Editing a nanobody against a DUF5615 family PIN-like protein

The target is a bacterial DUF5615 family PIN-like protein: MTLLVDMNLPPTFASALESAGFSAVHWSDVGAPTADDFEILAWARQHGRVLITHDLDFSAILAASGDDAPSVVQLRAQDMLAPQLLQIVRMALTQHAAQIRRGALLSINEAGTRVRVLPLNR

The starting nanobody, numbered sequentially along its chain, is: QVQLVESGGGLVQAGGSLRLSCAASGAFDGIDTLTWFRQAPGKEREFVAAVKVRNGKTTYLPSVKGRFTISRDNAKNTVYLQMSSLKPEDTAVYYCGGFKDDDDDDDFDEEYWGQGTQVTVSS

Here is the predicted structure of the unmutated complex.
Amino acid sequence: MTLLVDMNLPPTFASALESAGFSAVHWSDVGAPTADDFEILAWARQHGRVLITHDLDFSAILAASGDDAPSVVQLRAQDMLAPQLLQIVRMALTQHAAQIRRGALLSINEAGTRVRVLPLNR
Amino acid sequence: QVQLVESGGGLVQAGGSLRLSCAASGAFDGIDTLTWFRQAPGKEREFVAAVKVRNGKTTYLPSVKGRFTISRDNAKNTVYLQMSSLKPEDTAVYYCGGFKDDDDDDDFDEEYWGQGTQVTVSS
């Protein structure tokens, strides 16, 4: 799977994901730092990328649009730079890869991962 | 539970303005994001605008950016869509929605939708 890392996460998180065997780019490498959430989500959909973000606004856009893509991974943990968080994200991407390929919204915190199949609220 | 009721739709000439209202009954405190979306006959549903309850951050569909403004009134549990410079392409049924994002339960069944209000823009 190919990943897009949002502006609210550091570029080093994208580098860490690449070191772990994923294809990842940071938004700062592909678009304007002032892009709004809809633009970032639309770009991810167009390029078949899974969006990794600390922002919760993408879920509301997906719910309102009824779109079945892109898959979004929301990181709800406070310590985004901890090696533990990277490992949790790696496990979640691996464990839920089939759902992510079909279209899913994942919410990840230190306690676990919650998964919803897209489209939301049919 | 939250119920959403849209109003303010109607027939308007191109270049005109309308203000849509969405009254929420029930607890407004559980909703993180308020949205508008629309659907024209034979077309897929389309995101229009969102506003984050906590900080007022807004996001818009590019074709409406600069013409539409989403806002809310906490005292009245009401969300608005101020539409200006309307075009025939804006003709659709407009729906408001609420999205509740909660770590602790089956959070995604907390999405709420109204019944819709018709907007028709004549050329």
């Amino acid at each position: 799977m190919t990943l897009l890392v949002d502006m609210n996460l550091p570029p080093t998180f994208a580098s860490a994901l690449e070191s772990a065997g994923f294809s990842a780019v940071h938004w700062s490498d592909v678009g304007a730092p002032t892009a709004d959430d809809f633009e970032i989500l639309a770009w991810a959909r167009q390029h078949g990328r899974v969006l990794i973000t600390h922002d919760l606004d993408f879920s509301a856009i997906l719910a309102a649009s009824g779109d079945d893509a892109p898959s979004v991974v929301q990181l709800r943990a406070q310590d985004m730079l901890a090696p533990q968080l990277l490992q949790i994200v790696r496990m979640a991407l691996t464990q839920h890869a089939a759902q992510i390929r079909r279209g899913a919204l994942l919410s990840i915190n230190e306690a676990g991962t919650r998964v919803r199949v897209l489209p939301l609220n049919r | 539970q939250v119920q959403l009721v849209e109003s303010g739709g109607g027939l308007v000439q191109a270049g005109g303005s309308l203000r849509l209202s969405c009254a929420a009954s029930g607890a407004f405190d559980g909703i993180d994001t308020l949205t508008w979306f629309r659907q024209a006959p034979g077309k897929e549903r389309e995101f229009v605008a969102a506003v984050k309850v906590r900080n007022g951050k807004t996001t818009y569909l590019p074709s409406v950016k600069g013409r539409f403004t989403i806002s809310r009134d906490n005292a009245k549990n009401t969300v608005y869509l101020q539409m200006s410079s309307l075009k025939p392409e804006d003709t659709a049924v407009y729906y408001c929605g609420g999205f509740k994002d909660d770590d602790d339960d089956d959070d995604f069944d907390e999405e709420y939708w109204g019944q819709g209000t018709q907007v028709t823009v004549s050329s």

All structures and outcomes here come from computed predictions of the interface, and no affinity is measured.

What happens when the starting binder takes Asp103→Glu, Asp104→Glu and Tyr112→Asn in its CDR3 loop? Result: Predicted affinity decreases sharply, and the starting design remains the running best. Asp103 forms a salt bridge with target Arg76, while the other two residues have no stable contact. Glutamate keeps the charge but lengthens the side chain, which might disturb that pairing. The candidate cannot be placed reliably on the target, however, and no single edit can be blamed.

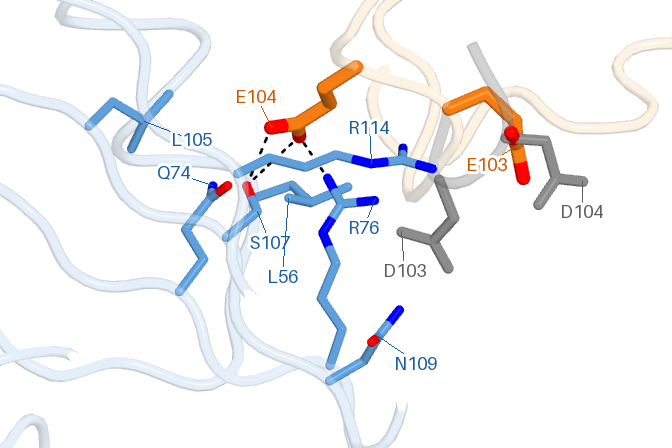
Asp103→Glu and Asp104→Glu near target Arg76 and Arg114, with old side chains gray, new ones orange and target residues blue. Dashes in these pictures mark polar contacts in a single prediction; a bond that most other predictions lack is treated as absent in the text.

How does the binder respond to Thr33→Val in CDR1 with Phe108→Val in CDR3? Result: Predicted binding is essentially unchanged, and neither edit is kept. Val33 preserves threonine's contact with target Ala60 and adds target Leu56, which binder Asp32 now also meets. Val108 loses the phenyl ring's contacts with target Leu105 and Arg116. A nonpolar gain in one place may offset a loss in the other.

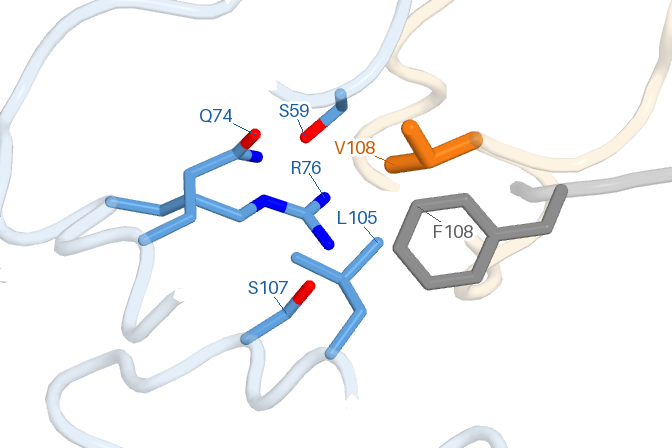
Phe108→Val near target Leu105 and Ser107, with the old binder laid onto the new pose.

What does Lys52→Arg do in CDR2? Result: Predicted binding is improved, and this candidate becomes the running best. Arginine keeps lysine's salt bridge to target Asp57 and also rests against that residue and target Leu56. Binder Thr33 gains a hydrogen bond to the same aspartate. Binder Lys57 loses its bridge there, and CDR3 loses contacts with target Arg116 and Ala63, but arginine's broad, flat charged group appears to suit this acidic site well enough to compensate.

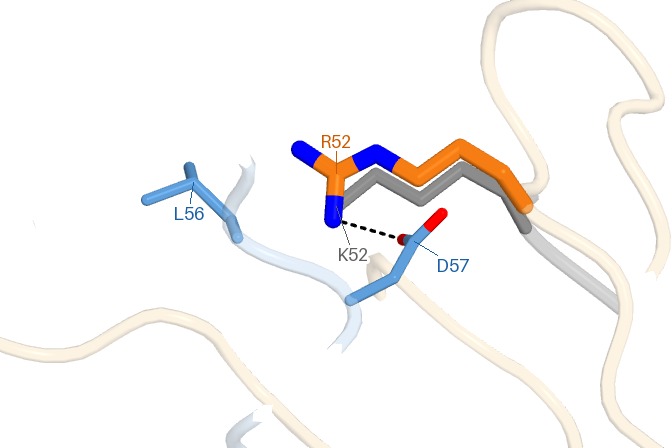
Lys52→Arg beside target Leu56 and Asp57.

What follows from Arg52→Gln at the same position? Result: The edit is predicted to weaken binding greatly, so Arg52 stays. No dependable model of the complex emerges. Glutamine can form hydrogen bonds but is shorter and neutral, so it cannot replace the salt bridge to target Asp57. Since both lysine and arginine support an interface, positive charge seems important here.

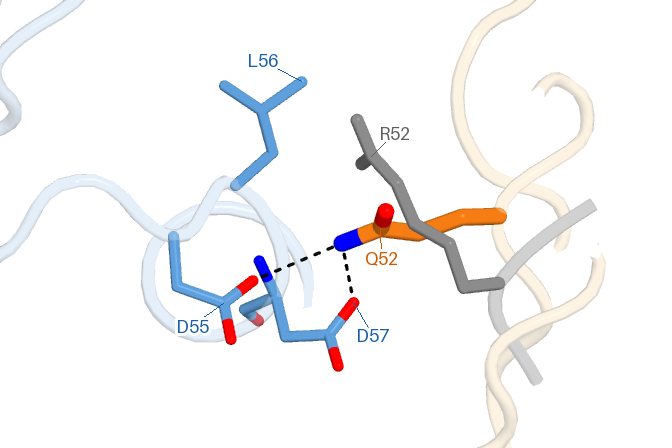
Arg52→Gln beside target Asp55, Leu56 and Asp57.

How does Asp32→Tyr in CDR1 fare? Result: It is strongly disfavored by the calculation and is set aside. Asp32 has no lasting target contact in the running best, and with the large, neutral ring in its place the binder's position becomes uncertain. The contacts do not explain the loss.

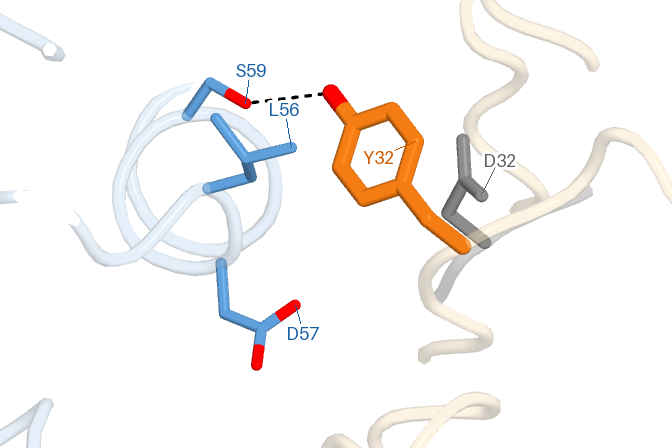
Asp32→Tyr near target Leu56, Asp57 and Ser59.

What about the neighboring CDR1 edit, Ile31→Phe? Result: Predicted affinity decreases steeply, and Ile31 is retained. The isoleucine makes no regular contact with the target, and the candidate yields no trustworthy complex. A bulkier ring might alter how the loop sits against the nanobody's own core, but that is conjecture.

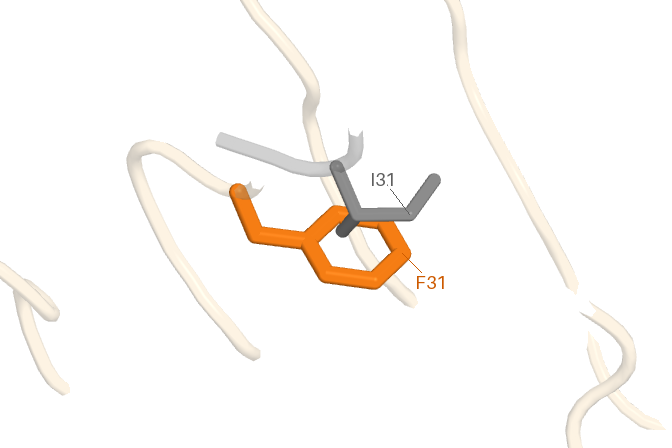
Ile31→Phe, with no target residue close enough to be drawn.

What is the effect of Asp105→Asn in CDR3? Result: Predicted binding is about the same, and the running best keeps Asp105. The aspartate only grazes target Arg114, whereas the asparagine hydrogen-bonds to it through the binder's backbone. Such a bond needs no side-chain charge, and the charge here appears to contribute little.

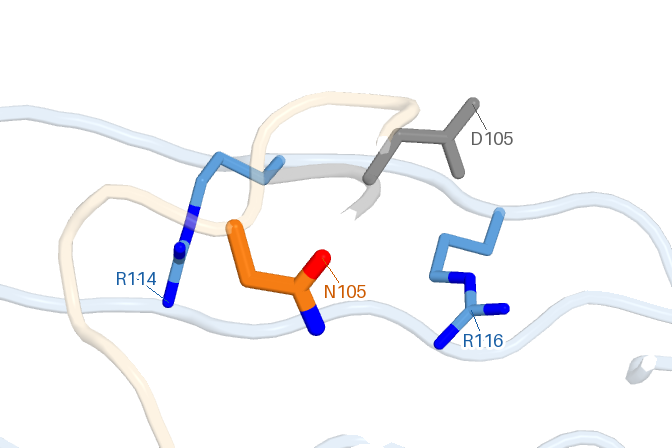
Asp105→Asn near target Arg114 and Arg116, with the old binder laid onto the new pose.

How do Phe108→Leu and Glu111→Ser act together in CDR3? Result: Predicted binding is greatly reduced, and both edits are dropped. In the running best, Phe108 has no persistent contact and Glu111 merely brushes target Ala63 and Asn121. Both replacements are smaller, and the binding arrangement becomes unreliable. Such faint contacts do not account for so large a change.

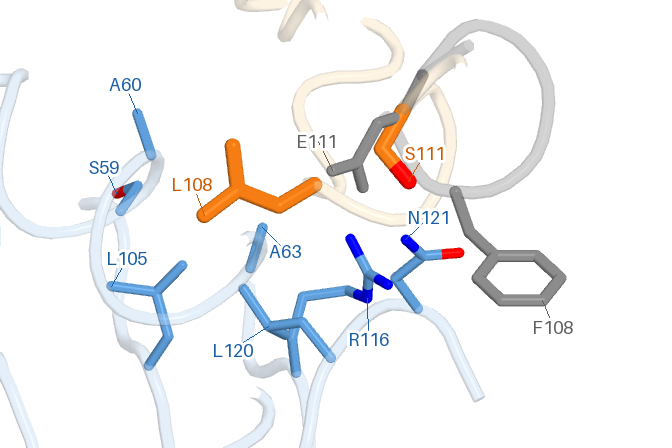
Phe108→Leu and Glu111→Ser near target Ala63, Leu105 and Asn121, with the candidate laid onto the earlier design's pose.

What comes of Thr33→Asn in CDR1 with Asp104→Pro and Asp105→Glu in CDR3? Result: The combination is predicted to weaken binding severely and is not carried forward. Thr33 hydrogen-bonds to target Asp57 and lies against target Ala60, while both aspartates just skim target Arg114. Asparagine lacks threonine's methyl group, and proline restricts the backbone. Either could matter, but there is no reliable complex to inspect and the effects cannot be separated.

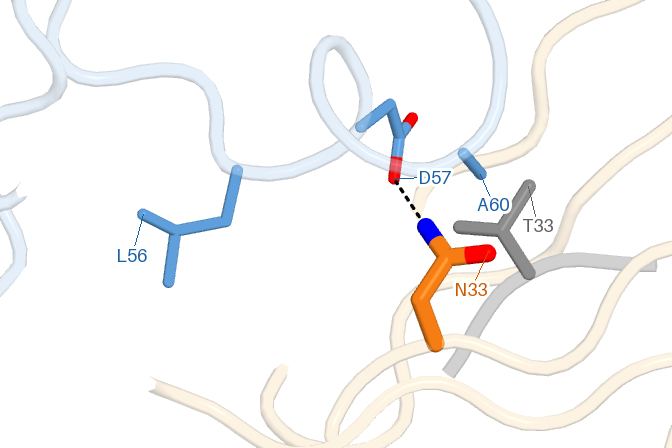
Thr33→Asn beside target Leu56, Asp57 and Ala60.

What happens when Asp32→Tyr in CDR1 accompanies Phe108→Trp and Glu111→Tyr in CDR3? Result: Predicted affinity increases, and all three edits enter the running best. Positions that had little or no contact now engage the target. Tyr32 leans on target Leu56 and hydrogen-bonds to its backbone and to target Ser59. Trp108 meets target Arg116, and Tyr111 covers target Ala63 and Ala64, whose small side chains leave a helix surface that a ring can lie across.

Elsewhere, binder Arg52 adds a salt bridge to target Asp55, and binder Phe47 and Phe99 reach target Ala64 and Leu120, respectively. Because Asp32→Tyr alone is strongly disfavored, its effect evidently depends on the accompanying edits. The credit belongs to the combination.

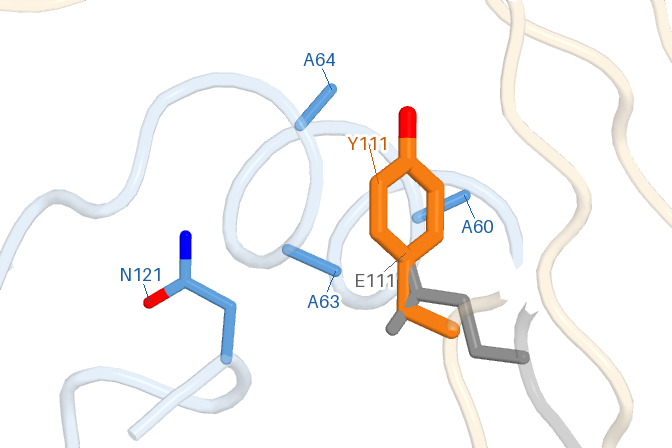
Glu111→Tyr beside target Ala60, Ala63, Ala64 and Asn121.

How does the binder fare with Arg54→Asp and Thr58→Ile in CDR2 plus Asp106→Ser in CDR3? Result: Predicted binding is reduced, so the running best stands. Position 54 has no stable contact either way, Ile58 loses threonine's light touch on target Asp36, and Ser106 gains a backbone hydrogen bond to target Arg114. Binder Lys57 regains its bridge to target Asp57, but binder Thr33 loses its hydrogen bond there, and binder Thr59 loses those to target Asp36 and the Phe38 backbone. These losses, or the added negative charge in a loop facing target aspartates, may be responsible.

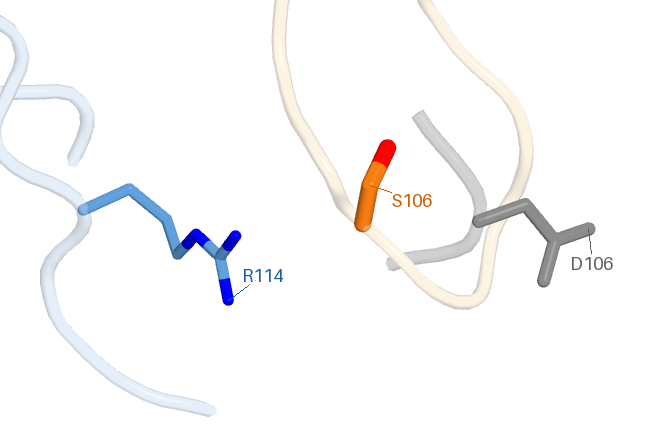
Asp106→Ser near target Arg114, with the old binder laid onto the new pose.

What does Leu34→Ile do in CDR1? Result: The calculation heavily disfavors it, and Leu34 stays. The leucine has no sustained target contact, yet the candidate cannot be positioned with confidence. This position usually points into a nanobody's core, so moving the side-chain branch closer to the backbone might disturb the neighboring contact residues, binder Thr33 and Thr35.

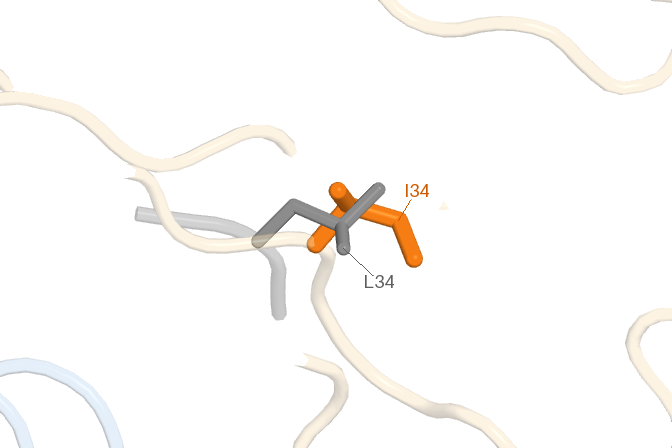
Leu34→Ile, with no target residue close enough to be drawn.

What follows from Thr33→Arg, Thr59→Lys and Tyr111→Glu, one in each CDR? Result: Predicted affinity decreases by a wide margin, and the candidate is discarded. Thr33 contacts target Asp57 and Ala60, Thr59 hydrogen-bonds to target Asp36 and the Phe38 backbone while touching target Ile61, and Tyr111 covers target Ala63 and Ala64. No credible complex remains. Although positive charges might seem apt near aspartates, long side chains may crowd the threonine sites, and glutamate is a poor match for alanines.

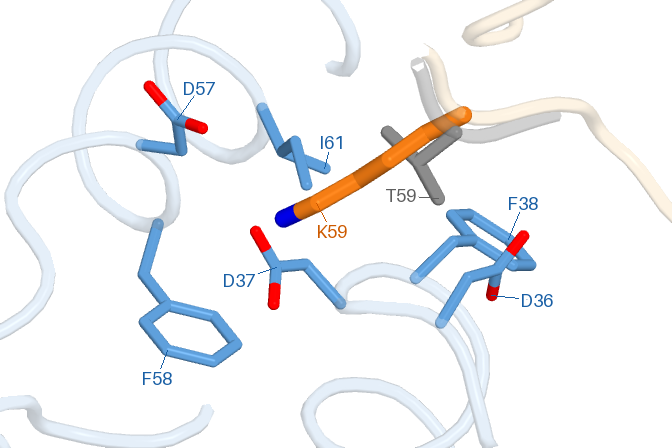
Thr59→Lys near target Asp36, Asp37, Phe38 and Ile61, with the candidate laid onto the earlier design's pose.

How do Arg52→Lys in CDR2 and Phe99→Val and Glu110→Tyr in CDR3 combine? Result: They are predicted to weaken binding, and none is kept. Lys52 bridges to target Asp55 but no longer to Asp57. Phe99 spans target Ser59, Ala60, Ala63 and Leu120, whereas valine reaches only Ala60. Unlike the glutamate, Tyr110 contacts target Ala63 and Asn121, and binder Trp108 gains target Leu105, but other CDR3 contacts with target Arg114 and Asn121 disappear. The reduced reach at positions 52 and 99 plausibly outweighs the gains.

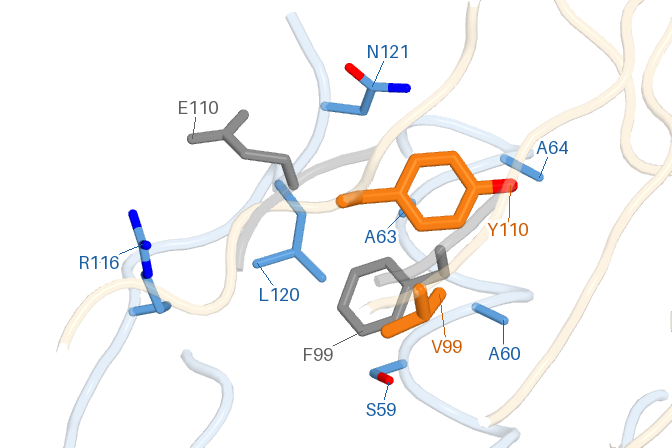
Phe99→Val and Glu110→Tyr near target Ser59, Ala60, Ala63, Leu120 and Asn121.

What is the effect of Tyr32→Met in CDR1 with Asp104→Pro in CDR3? Result: Predicted binding is reduced, leaving the running best as it is. Methionine still touches target Leu56 but lacks the hydroxyl for tyrosine's hydrogen bonds to that residue's backbone and to target Ser59. Pro104 loses a marginal contact with target Arg114. Contacts also shift elsewhere, with binder Phe47 leaving target Ala64 and Ser65. Lost hydrogen bonds are a possible cause, though the proline may share responsibility.

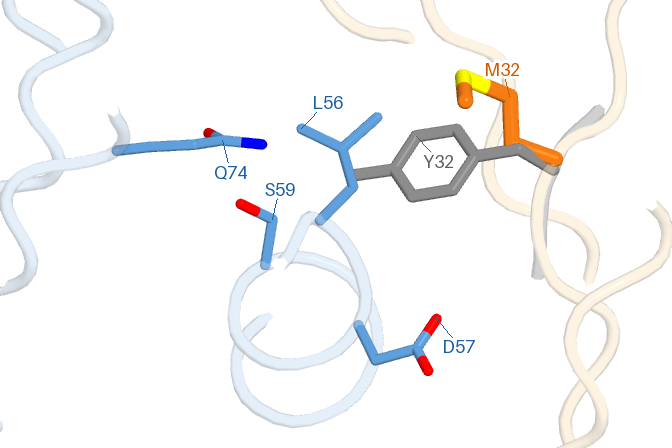
Tyr32→Met beside target Leu56, Asp57 and Ser59.

What happens with Tyr32→Ser, Arg52→Lys and Tyr111→Val across the three CDRs? Result: This candidate is strongly disfavored by the calculation and goes no further. The edits remove the rings lying on target Leu56 and on target Ala63 and Ala64, and replace the arginine that bridges target Asp55 and Asp57. The complex can no longer be modelled reliably, perhaps because several anchors shrink at once.

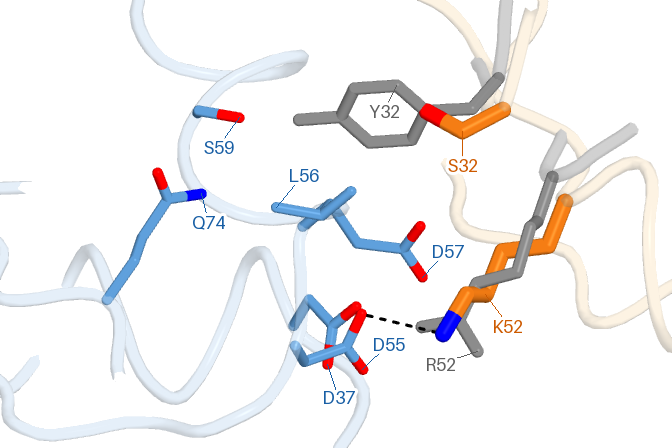
Arg52→Lys and Tyr32→Ser near target Asp55, Leu56, Asp57 and Ser59.

What does Asp106→Ser do by itself in CDR3? Result: Predicted binding is effectively unchanged, and Asp106 remains. Neither side chain holds a steady target contact, although binder Asp107 loses a backbone hydrogen bond to target Arg114. This suggests that the earlier decline with Ser106 involves its companion edits, Arg54→Asp or Thr58→Ile.

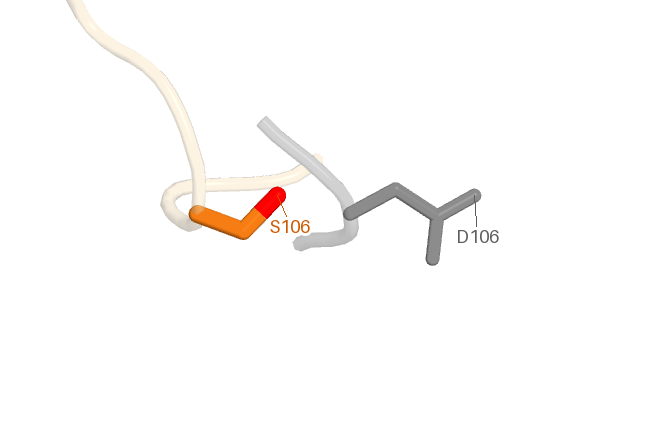
Asp106→Ser, with the old binder laid onto the new pose and no target residue close enough to be drawn.

How does the binder respond to Asp109→Pro and Glu110→Arg in CDR3? Result: Predicted affinity increases greatly, and the candidate becomes the running best. Asp109 has a salt bridge to target Arg114 and a backbone hydrogen bond to target Arg116. Proline trades these for nonpolar contacts with target Leu105 and Leu120, and may also stiffen the loop. Position 110 has no steady contact before or after, so any benefit from arginine is probably indirect, perhaps easing repulsion within this very acidic loop.

Binder Tyr32 and Lys57 gain contacts with target Asp57, and binder Asp101 reaches target Leu56. Meanwhile, the hydrogen bonds from binder Tyr32 to target Ser59 and binder Thr33 to target Asp57 are lost, so neither seems essential. The two edits are not tested separately and share the credit.

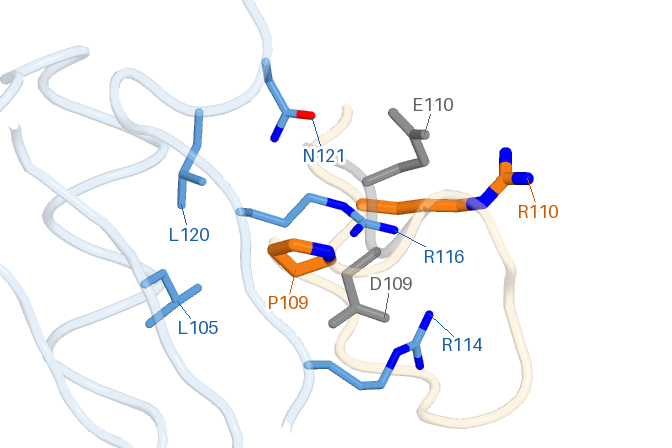
Asp109→Pro and Glu110→Arg near target Leu105, Arg114, Arg116 and Leu120.

This candidate is the best overall, with a confidently modelled interface and predicted binding far better than at the start. It carries Asp32→Tyr, Lys52→Arg, Phe108→Trp, Asp109→Pro, Glu110→Arg and Glu111→Tyr.

Its sequence is: QVQLVESGGGLVQAGGSLRLSCAASGAFDGIYTLTWFRQAPGKEREFVAAVRVRNGKTTYLPSVKGRFTISRDNAKNTVYLQMSSLKPEDTAVYYCGGFKDDDDDDDWPRYYWGQGTQVTVSS

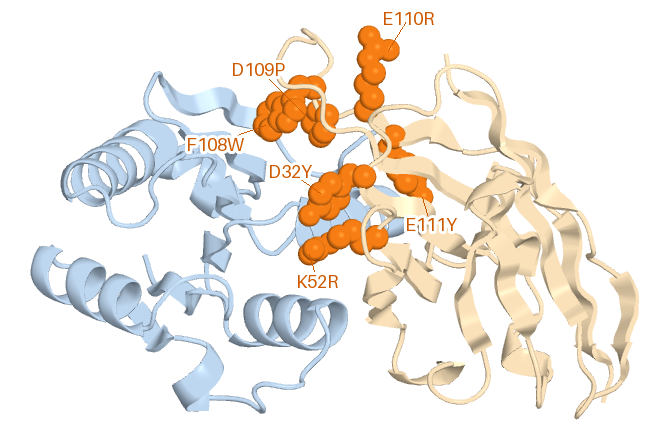
The whole final complex, with the target pale blue, the binder pale orange and side chains that differ from the start as orange spheres.

Against this target, the predictions favor positive charge facing the acidic patch. Binder Arg52, preferred over lysine, pairs with target Asp55 and Asp57, while binder Lys57 and Lys65 pair with target Asp37 and Asp36, respectively. Compact threonines fit at binder positions 33 and 59. Across the target's helices, the predictions favor aromatic cover, with binder Tyr32 on Leu56, Phe99 on Ser59, Ala60 and Ala63, and Tyr111 on Ala63 and Ala64. The binder's unedited framework contributes too, notably Phe47, Leu61 and Pro62 around target Phe38.

On the target's strands, the favored design lays binder Trp108 across Leu105, Ser107 and Arg114 to Arg116, with binder Pro109 against Leu105 and Leu120. Binder Asp101 and Asp103 keep salt bridges to target Arg76, whereas the charges at binder positions 105 and 106 appear dispensable. The predictions argue against neutralizing binder position 52, against combinations that shrink the aromatic anchors or put long charged side chains at the threonine sites, and against assuming that Ile31 and Leu34 are free to change because they lack target contacts. They also favor judging edits in context, since Tyr32 is disfavored alone yet belongs to the best design alongside Trp108 and Tyr111.